The target is an archaeal THUMP domain-containing protein, possibly a single domain of it: MNEFNLLVSSARGNEQEANSELRYLISELGDRSAETSYTPVSGLTVAKTSLDPLRVVRSLRATLKEKPWEFRYVLKVKPVQRVVPTEIEAIGNAVSEKSGAIKDGETFRVSIEKRRSDVSSKEVIDAIATKIPRKVDLRDPGKIVLVEIIGKVAGIAVIPPDGILGIEREKRSLVLQR

The starting minibinder is: SENDANMTKEEQQLYQLVIALKKYKKLVEAGGDQEDRDQYANLLKQGRDVFGDGPEMMQYIAEELAQ

The predicted pose of the binder on its target:
Amino acid sequence: MNEFNLLVSSARGNEQEANSELRYLISELGDRSAETSYTPVSGLTVAKTSLDPLRVVRSLRATLKEKPWEFRYVLKVKPVQRVVPTEIEAIGNAVSEKSGAIKDGETFRVSIEKRRSDVSSKEVIDAIATKIPRKVDLRDPGKIVLVEIIGKVAGIAVIPPDGILGIEREKRSLVLQR
Amino acid sequence: SENDANMTKEEQQLYQLVIALKKYKKLVEAGGDQEDRDQYANLLKQGRDVFGDGPEMMQYIAEELAQ
């Protein structure tokens, strides 16, 4: 599927339940028409929402703090801003198009997840590095350039360091704070 | 497959460090300004902070920069 703006992780075999749960969670944010679908990868599904995917992640984080019991199947939610063919030039161009989110004086790093593809991660990193006139910071980046390769398509996003919702990690953080 | 998953997060970070170091080494050698020299030094420090300063890691970085 080439039309998605959220990437959703679940336990293998729970894809349908995770998709239903995500649609419910997003409906409470005001989008009752979000669509979900499957990928060829076990435990990995996609969604398309009319809402800004970065705002969805922030809002779901707030929901997780208030109602952690509502997260039974979804394990991780990642925003996606562009979906392109898994080709070095297409990925580099999509990153260039979104790189404006990395402000003057702000640092970045690249994060690649690759499934079902032979594309070279080094070549992806090279292409991205040539497109972004910003400083690299591996430890404390201002932004992360997220590249999610799933077979023939790649999802691209430029996100803040907390731009991925990790339900289990964040639940543990809530327990420690209580 | 493991070959398709290929680079760990640490390996991705190390590769990113090396290509950034090569870029700034070239800028400094071409008469770069103080900001370029500061960034080069900062990247070296990040490498030590993230990967440690063991002799094998420092040797690897030195060899990559010599290319």
């Amino acid at each position: 599927m080439n039309e998605f703006n959220l990437l959703v992780s679940s336990a293998r075999g729970n894809e349908q339940e995770a998709n239903s749960e995500l649609r419910y969670l997003i409906s409470e944010l005001g989008d009752r028409s979000a669509e979900t679908s499957y990928t060829p990868v076990s435990g990995l599904t996609v969604a398309k929402t009319s809402l800004d995917p970065l705002r969805v992640v922030r809002s779901l984080r707030a929901t997780l703090k208030e109602k952690p019991w509502e997260f039974r199947y979804v394990l991780k939610v990642k925003p996606v801003q562009r979906v392109v063919p898994t080709e070095i030039e297409a990925i580099g161009n999509a990153v260039s198009e979104k790189s404006g989110a990395i402000k003057d004086g702000e640092t970045f790093r690249v994060s690649i997840e690759k499934r079902r593809s032979d594309v070279s991660s080094k070549e992806v990193i090279d292409a991205i590095a040539t497109k972004i006139p910003r400083k690299v910071d591996l430890r404390d980046p201002g932004k992360i350039v997220l590249v999610e390769i799933i077979g023939k398509v790649a999802g691209i996003a430029v996100i803040p360091p907390d731009g991925i919702l990790g339900i289990e990690r964040e639940k543990r953080s809530l327990v420690l704070q209580r | 497959s493991e070959n398709d998953a290929n680079m760990t997060k640490e390996e991705q970070q190390l590769y990113q460090l090396v290509i950034a170091l090569k870029k700034y080494k070239k800028l400094v050698e071409a008469g770069g300004d103080q900001e370029d020299r500061d960034q080069y030094a900062n990247l070296l420090k990040q490498g030590r902070d993230v990967f440690g300063d063991g002799p094998e890691m420092m040797q690897y970085i030195a060899e990559e920069l010599a290319q």

All structures and changes in binding described here are computed predictions, not measurements.

Round 1 concerns Lys9→Asp and Gln16→Phe, both in the binder's first helix: predicted binding holds. Position 9 trades a salt bridge with target Glu113 for one with target Arg109. Phe16 gives up glutamine's hydrogen bond to the backbone of target Val110, but extends its contact beyond Val110 and Ile125 to target Phe108, Ala129 and Val136. Gains and losses may cancel, and the starting design remains the baseline.

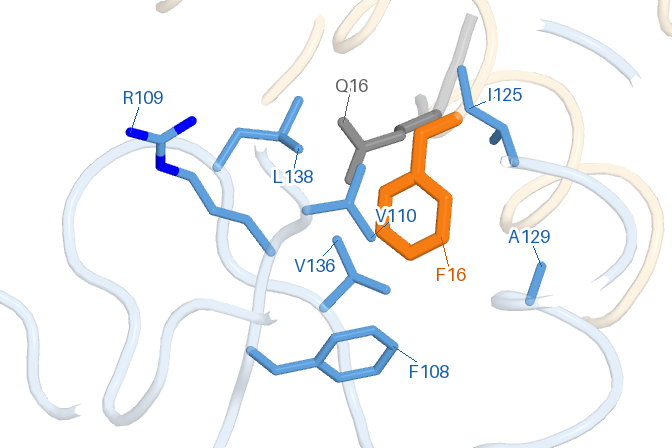
Gln16→Phe, with the old side chain in gray, the new one in orange and target residues, including Phe108, Val110, Ile125 and Val136, in blue. Here and below, any dashes link polar atoms that lie close in one sampled model; only those that persist from model to model count as bonds in the text.

In round 2, what happens to predicted binding with Ile19→Met, in the first helix, is that it goes down. Ile19 grazes target Ile125, Asp126 and Ala129, whereas methionine brushes only Asp126, and binder Phe51 loses touch with target Leu138. The branched, less flexible isoleucine may fit this edge better, and it stays.

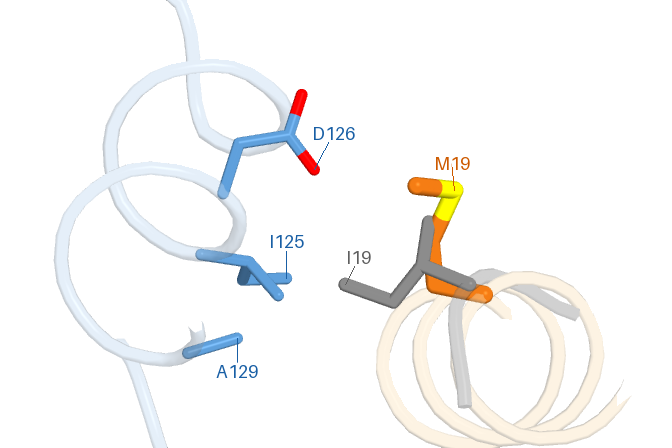
Ile19→Met beside target Ile125, Asp126 and Ala129.

Round 3 examines Gln16→Val with Glu35→His, the latter in the second helix. Modelled binding is diminished. Val16 reaches target Val136 but cannot hydrogen-bond to Val110 as glutamine does. His35 loses the salt bridge to target Lys135, and binder Asp49 parts from target Arg139, although binder Glu64 gains a bridge to target Lys122. Valine may bury too little surface to repay the lost polar contacts, but the mutations cannot be judged separately. Neither is kept.

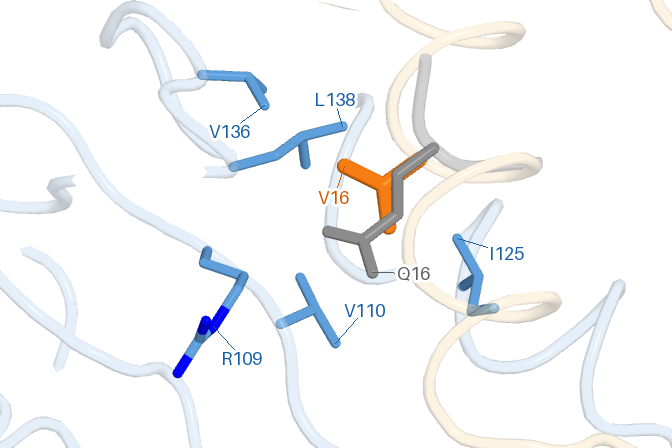
Gln16→Val among target Val110, Ile125 and Val136.

A quick pass in round 4 on Ala5→Glu, in the N-terminal loop, and Leu17→Val, in the first helix: the pair seems to hurt predicted binding. Glu5 gains a backbone hydrogen bond to target Lys114, and Val17 still meets target Leu138. However, binder Phe51 loses Leu138 and binder Gln16 loses target Ile125, suggesting that the shorter valine loosens the surrounding packing. The baseline is unchanged.

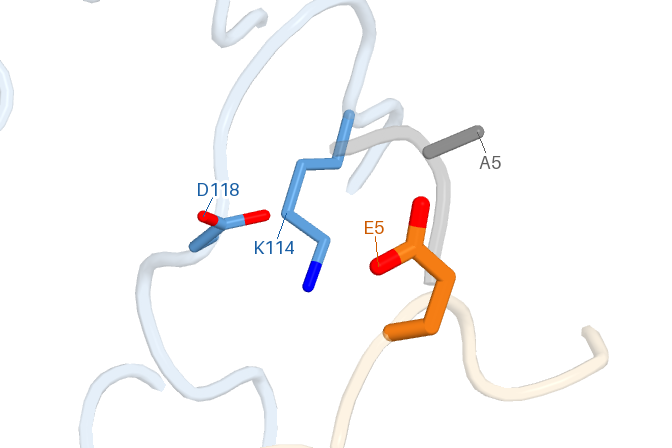
Ala5→Glu near target Lys114 and Asp118, with the old binder laid onto the new pose.

It is Gln46→Tyr and Phe51→Asn, both in the second helix, that round 5 tests: predicted binding worsens sharply. In the baseline, Gln46 hydrogen-bonds to the backbone of target Leu138, and Phe51 rests against the same residue. The variant cannot be placed reliably on the target, so its contacts are unknown. Removing both an amide and a hydrophobic ring plausibly undoes the hold on Leu138, and the pair is dropped.

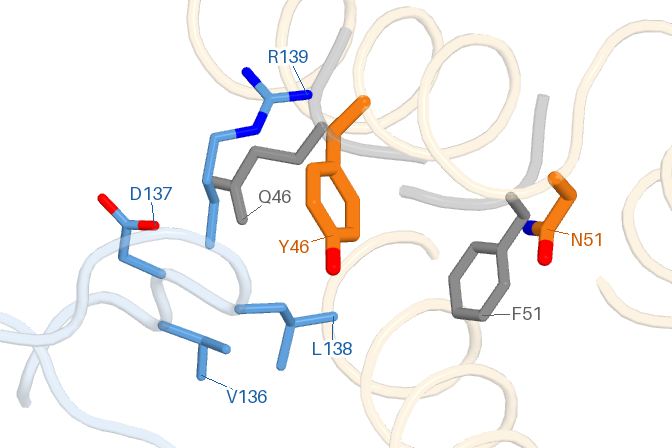
Gln46→Tyr and Phe51→Asn with target Val136, Asp137, Leu138 and Arg139.

What happens to computed binding with Gln16→Leu, in round 6, is that it goes up. Leucine forfeits the hydrogen bond to target Val110 but nestles against target Arg109, Val110, Ile125 and Val136. This largely nonpolar patch appears to suit a hydrophobic side chain with more reach than valine, though the earlier valine and phenylalanine each came with a second mutation. New hydrogen bonds also link binder Asp4, Gln46 and Asp49 to target Ser121, Val136 and Arg139, respectively. Leu16 enters the baseline.

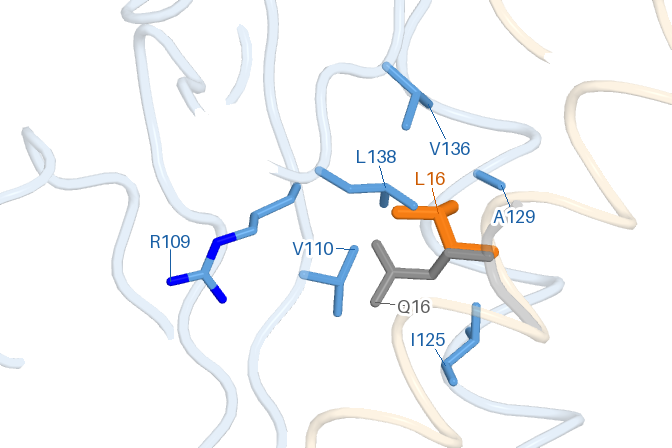
Gln16→Leu among target Arg109, Val110, Ile125 and Val136.

Round 7 examines Asp4→Trp in the N-terminal loop and Gln12→Arg in the first helix. Predicted binding is greatly diminished. In the baseline, Asp4 hydrogen-bonds to target Ser120 and Ser121, while Gln12 bonds to the backbone of target Ile112 and lies against Ile125. Neither replacement holds a lasting contact, and the binder sits differently on the target. Either larger side chain could be responsible, and both are discarded.

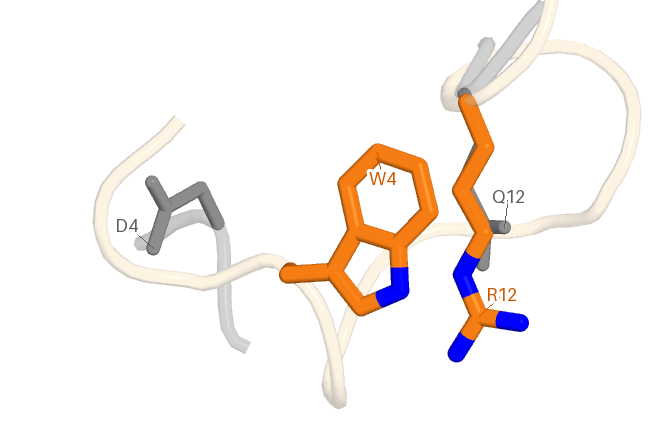
Asp4→Trp and Gln12→Arg, with the old binder laid onto the new pose and no target residue close enough to draw.

A quick pass in round 8 on Tyr40→Phe, in the second helix: it seems neutral for predicted binding. Neither ring engages the target steadily, so the hydroxyl probably matters little. Binder Asp4 loses its hydrogen bonds to target Ser120 and Ser121 at no evident cost. Tyr40 stays.

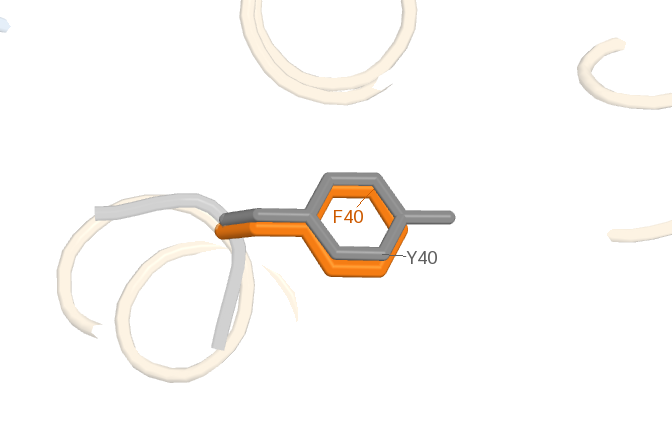
Tyr40→Phe, with no target residue close enough to draw.

Round 9 reports the consequences of Lys9→Gln and Glu35→Asp: predicted binding improves. Gln9 gives up the salt bridge to target Glu113, retains a hydrogen bond to target Ser111 and adds one to the backbone of Ile112. Asp35 preserves the salt bridge to target Lys135. An amide pairing with the target strand is a plausible source of the gain, but neither mutation is tested alone. Both join the baseline.

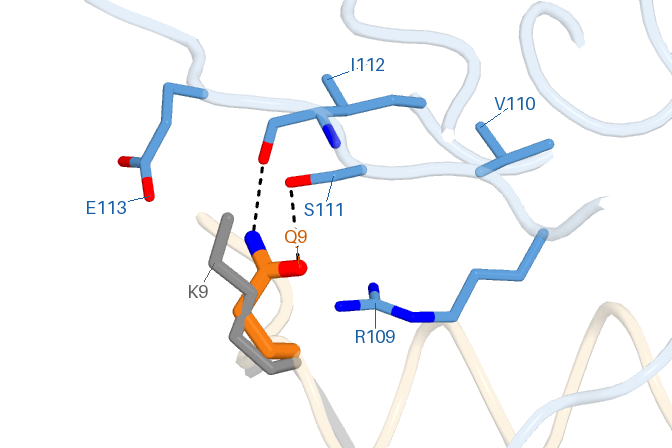
Lys9→Gln beside target Ser111, Ile112 and Glu113.

With Gln46→Ile in round 10, what happens to modelled binding is that it goes down steeply. Isoleucine touches target Asp137 and Leu138, but cannot reproduce glutamine's hydrogen bonds to the backbone of target Val136 and Leu138. Binder Asp4 also loses a bond to target Lys122. Unlike position 16, this site seems to need a polar partner for the target's backbone, and Gln46 is retained.

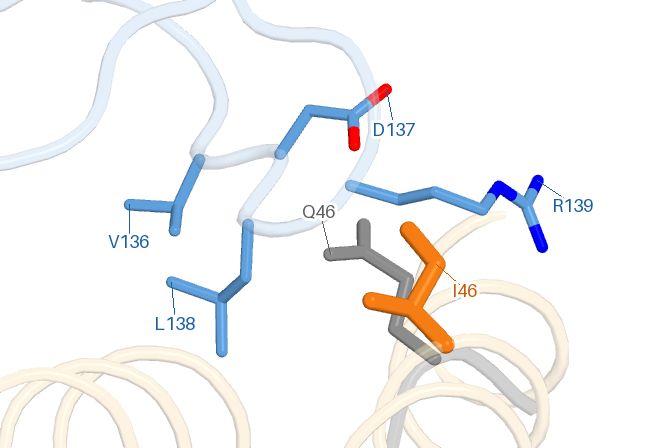
Gln46→Ile against target Val136, Asp137, Leu138 and Arg139.

Round 11 examines Tyr15→Gln and Leu17→Phe in the first helix. Expected binding is much diminished. Gln15 keeps tyrosine's hydrogen bond to target Asp126 and its contact with Lys122 and Ile125, but no longer lies snugly against Asp126. Phe17 still meets target Leu138. Elsewhere, binder Asp4 and Asp49 lose polar contacts while Met7 and Ile19 gain nonpolar ones. Loss of the tyrosine ring or crowding at position 17 may be the cause, though the contacts do not fully explain so large a drop. Neither mutation is kept.

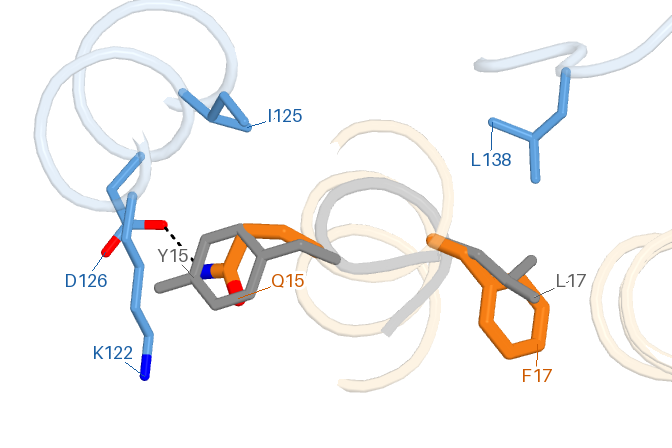
Tyr15→Gln and Leu17→Phe with target Lys122, Ile125, Asp126 and Leu138.

A quick pass in round 12 on Asp4→Ser and Ala5→Gly: the pair seems neutral for computed binding. Ser4 loses the hydrogen bonds to target Ser120, Ser121 and Lys122 and only skims Lys114, while Gly5 drops the backbone bond to target Lys114. These loop contacts apparently contribute little, which suggests that round 7 reflects tryptophan's bulk or the change at Gln12. The baseline stands.

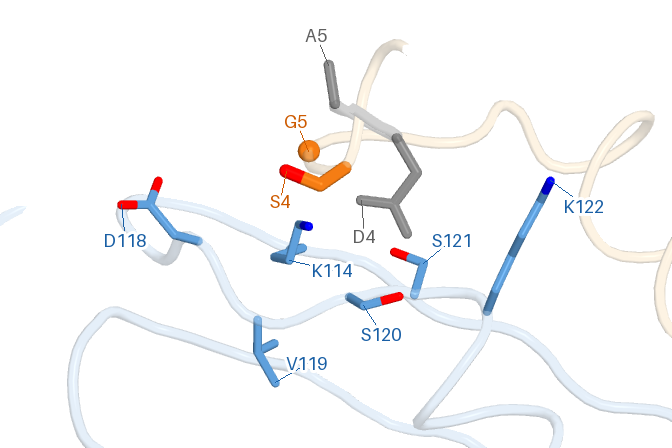
Asp4→Ser and Ala5→Gly near target Lys114, Ser120, Ser121 and Lys122.

It is Ser1→Lys, at the binder's N-terminus, that round 13 tests: predicted binding holds. Neither residue has a stable contact with the target, so the added charge seems to find no partner. Binder Val50 gains contact with target Arg139, while binder Asp49 loses its salt bridge there and Asp4 its bond to target Ser120. Ser1 stays.

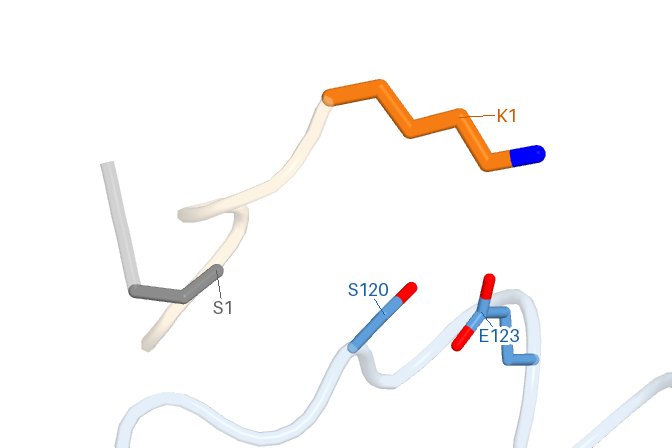
Ser1→Lys with target Ser120 and Glu123, the old binder laid onto the new pose.

In round 14, with Asp33→Ser in the loop between the helices and Gln39→Glu in the second helix, predicted binding goes up. Position 33 has no steady target contact either way. Glu39 lies along target Lys135 as glutamine does, and its charge adds a salt bridge, while binder Asp49 loses its bridge to target Arg139. The new pairing is the likelier explanation, though an indirect effect of Ser33 cannot be excluded. Both mutations enter the baseline.

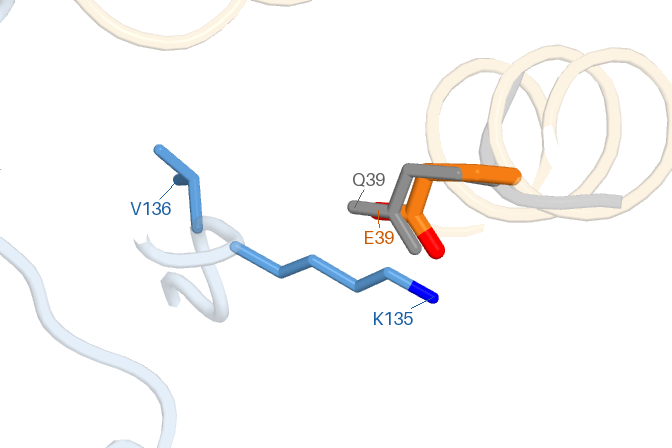
Gln39→Glu beside target Lys135 and Val136.

Round 15 examines Glu2→Phe, in the N-terminal loop, and the reversal Asp35→Glu. Modelled binding is essentially unaffected. Phe2 leans on target Lys122 where glutamate has no lasting contact, but this loop again seems to offer little. Neither acid at position 35 engages the target steadily now that binder Glu39 pairs with target Lys135. The baseline is kept.

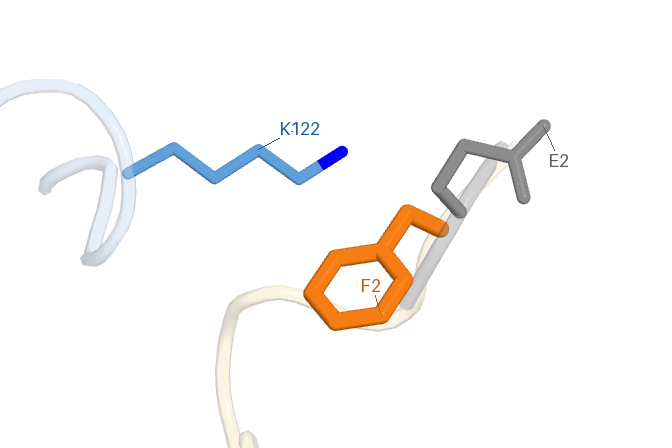
Glu2→Phe next to target Lys122.

A quick pass in round 16 on Gln9→Lys and Gln46→Ala: the pair seems to hurt predicted binding severely. Lys9 keeps the hydrogen bonds to target Ser111 and Ile112 and restores the salt bridge to Glu113. Ala46 loses all steady contact with target Val136, Asp137 and Leu138, and the binder's N-terminal loop sheds some contacts too. Together with round 10, this points to position 46 as the probable cause. Neither mutation is carried forward.

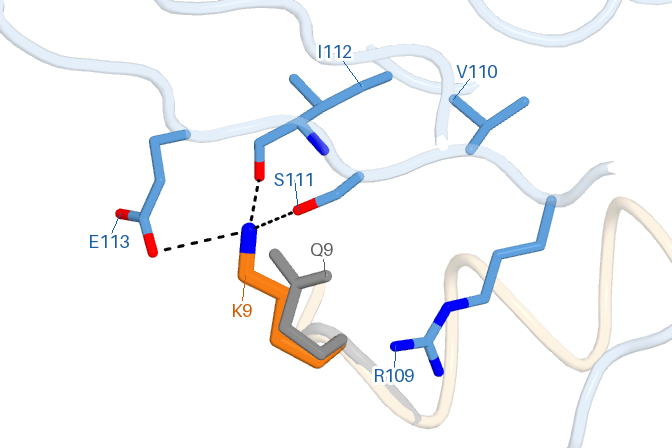
Gln9→Lys beside target Ser111, Ile112 and Glu113.

The best design is the baseline from round 14, carrying Lys9→Gln, Gln16→Leu, Asp33→Ser, Glu35→Asp and Gln39→Glu. It is predicted to bind far better than the start, with a confidently modelled interface.

Its sequence is: SENDANMTQEEQQLYLLVIALKKYKKLVEAGGSQDDRDEYANLLKQGRDVFGDGPEMMQYIAEELAQ

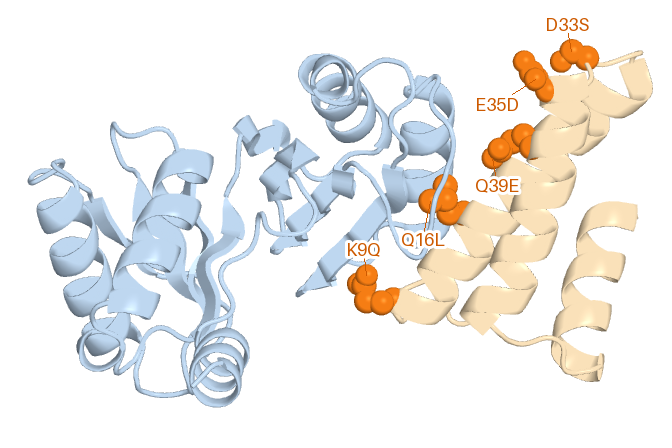
The whole final complex, with the target in pale blue, the binder in pale orange and the side chains that differ from the start as orange spheres.

Against this target, the predictions favor a hydrophobic center flanked by amides that hydrogen-bond to the target's backbone. At the center, they favor leucine at binder position 16, facing target Val110, Ile125 and Val136, and isoleucine over methionine at position 19. The clearest polar preference is binder Gln46, which bonds to target Val136 and Leu138: every variant lacking it fares far worse. On the other flank, binder Gln9 and Gln12 bond to target Ile112, and binder Glu39 supplies a nearby acid for target Lys135, although support for these choices comes from paired mutations.

Paired mutations likewise favor keeping binder Tyr15 against the target helix at Lys122, Ile125 and Asp126, and binder Leu17 and Phe51 around target Leu138. The binder's N-terminal loop and position 40 tolerate several changes without benefit. The predictions argue against stripping the amide from position 46, enlarging positions 4 and 12 together, and disturbing the hydrophobic side chains around target Leu138.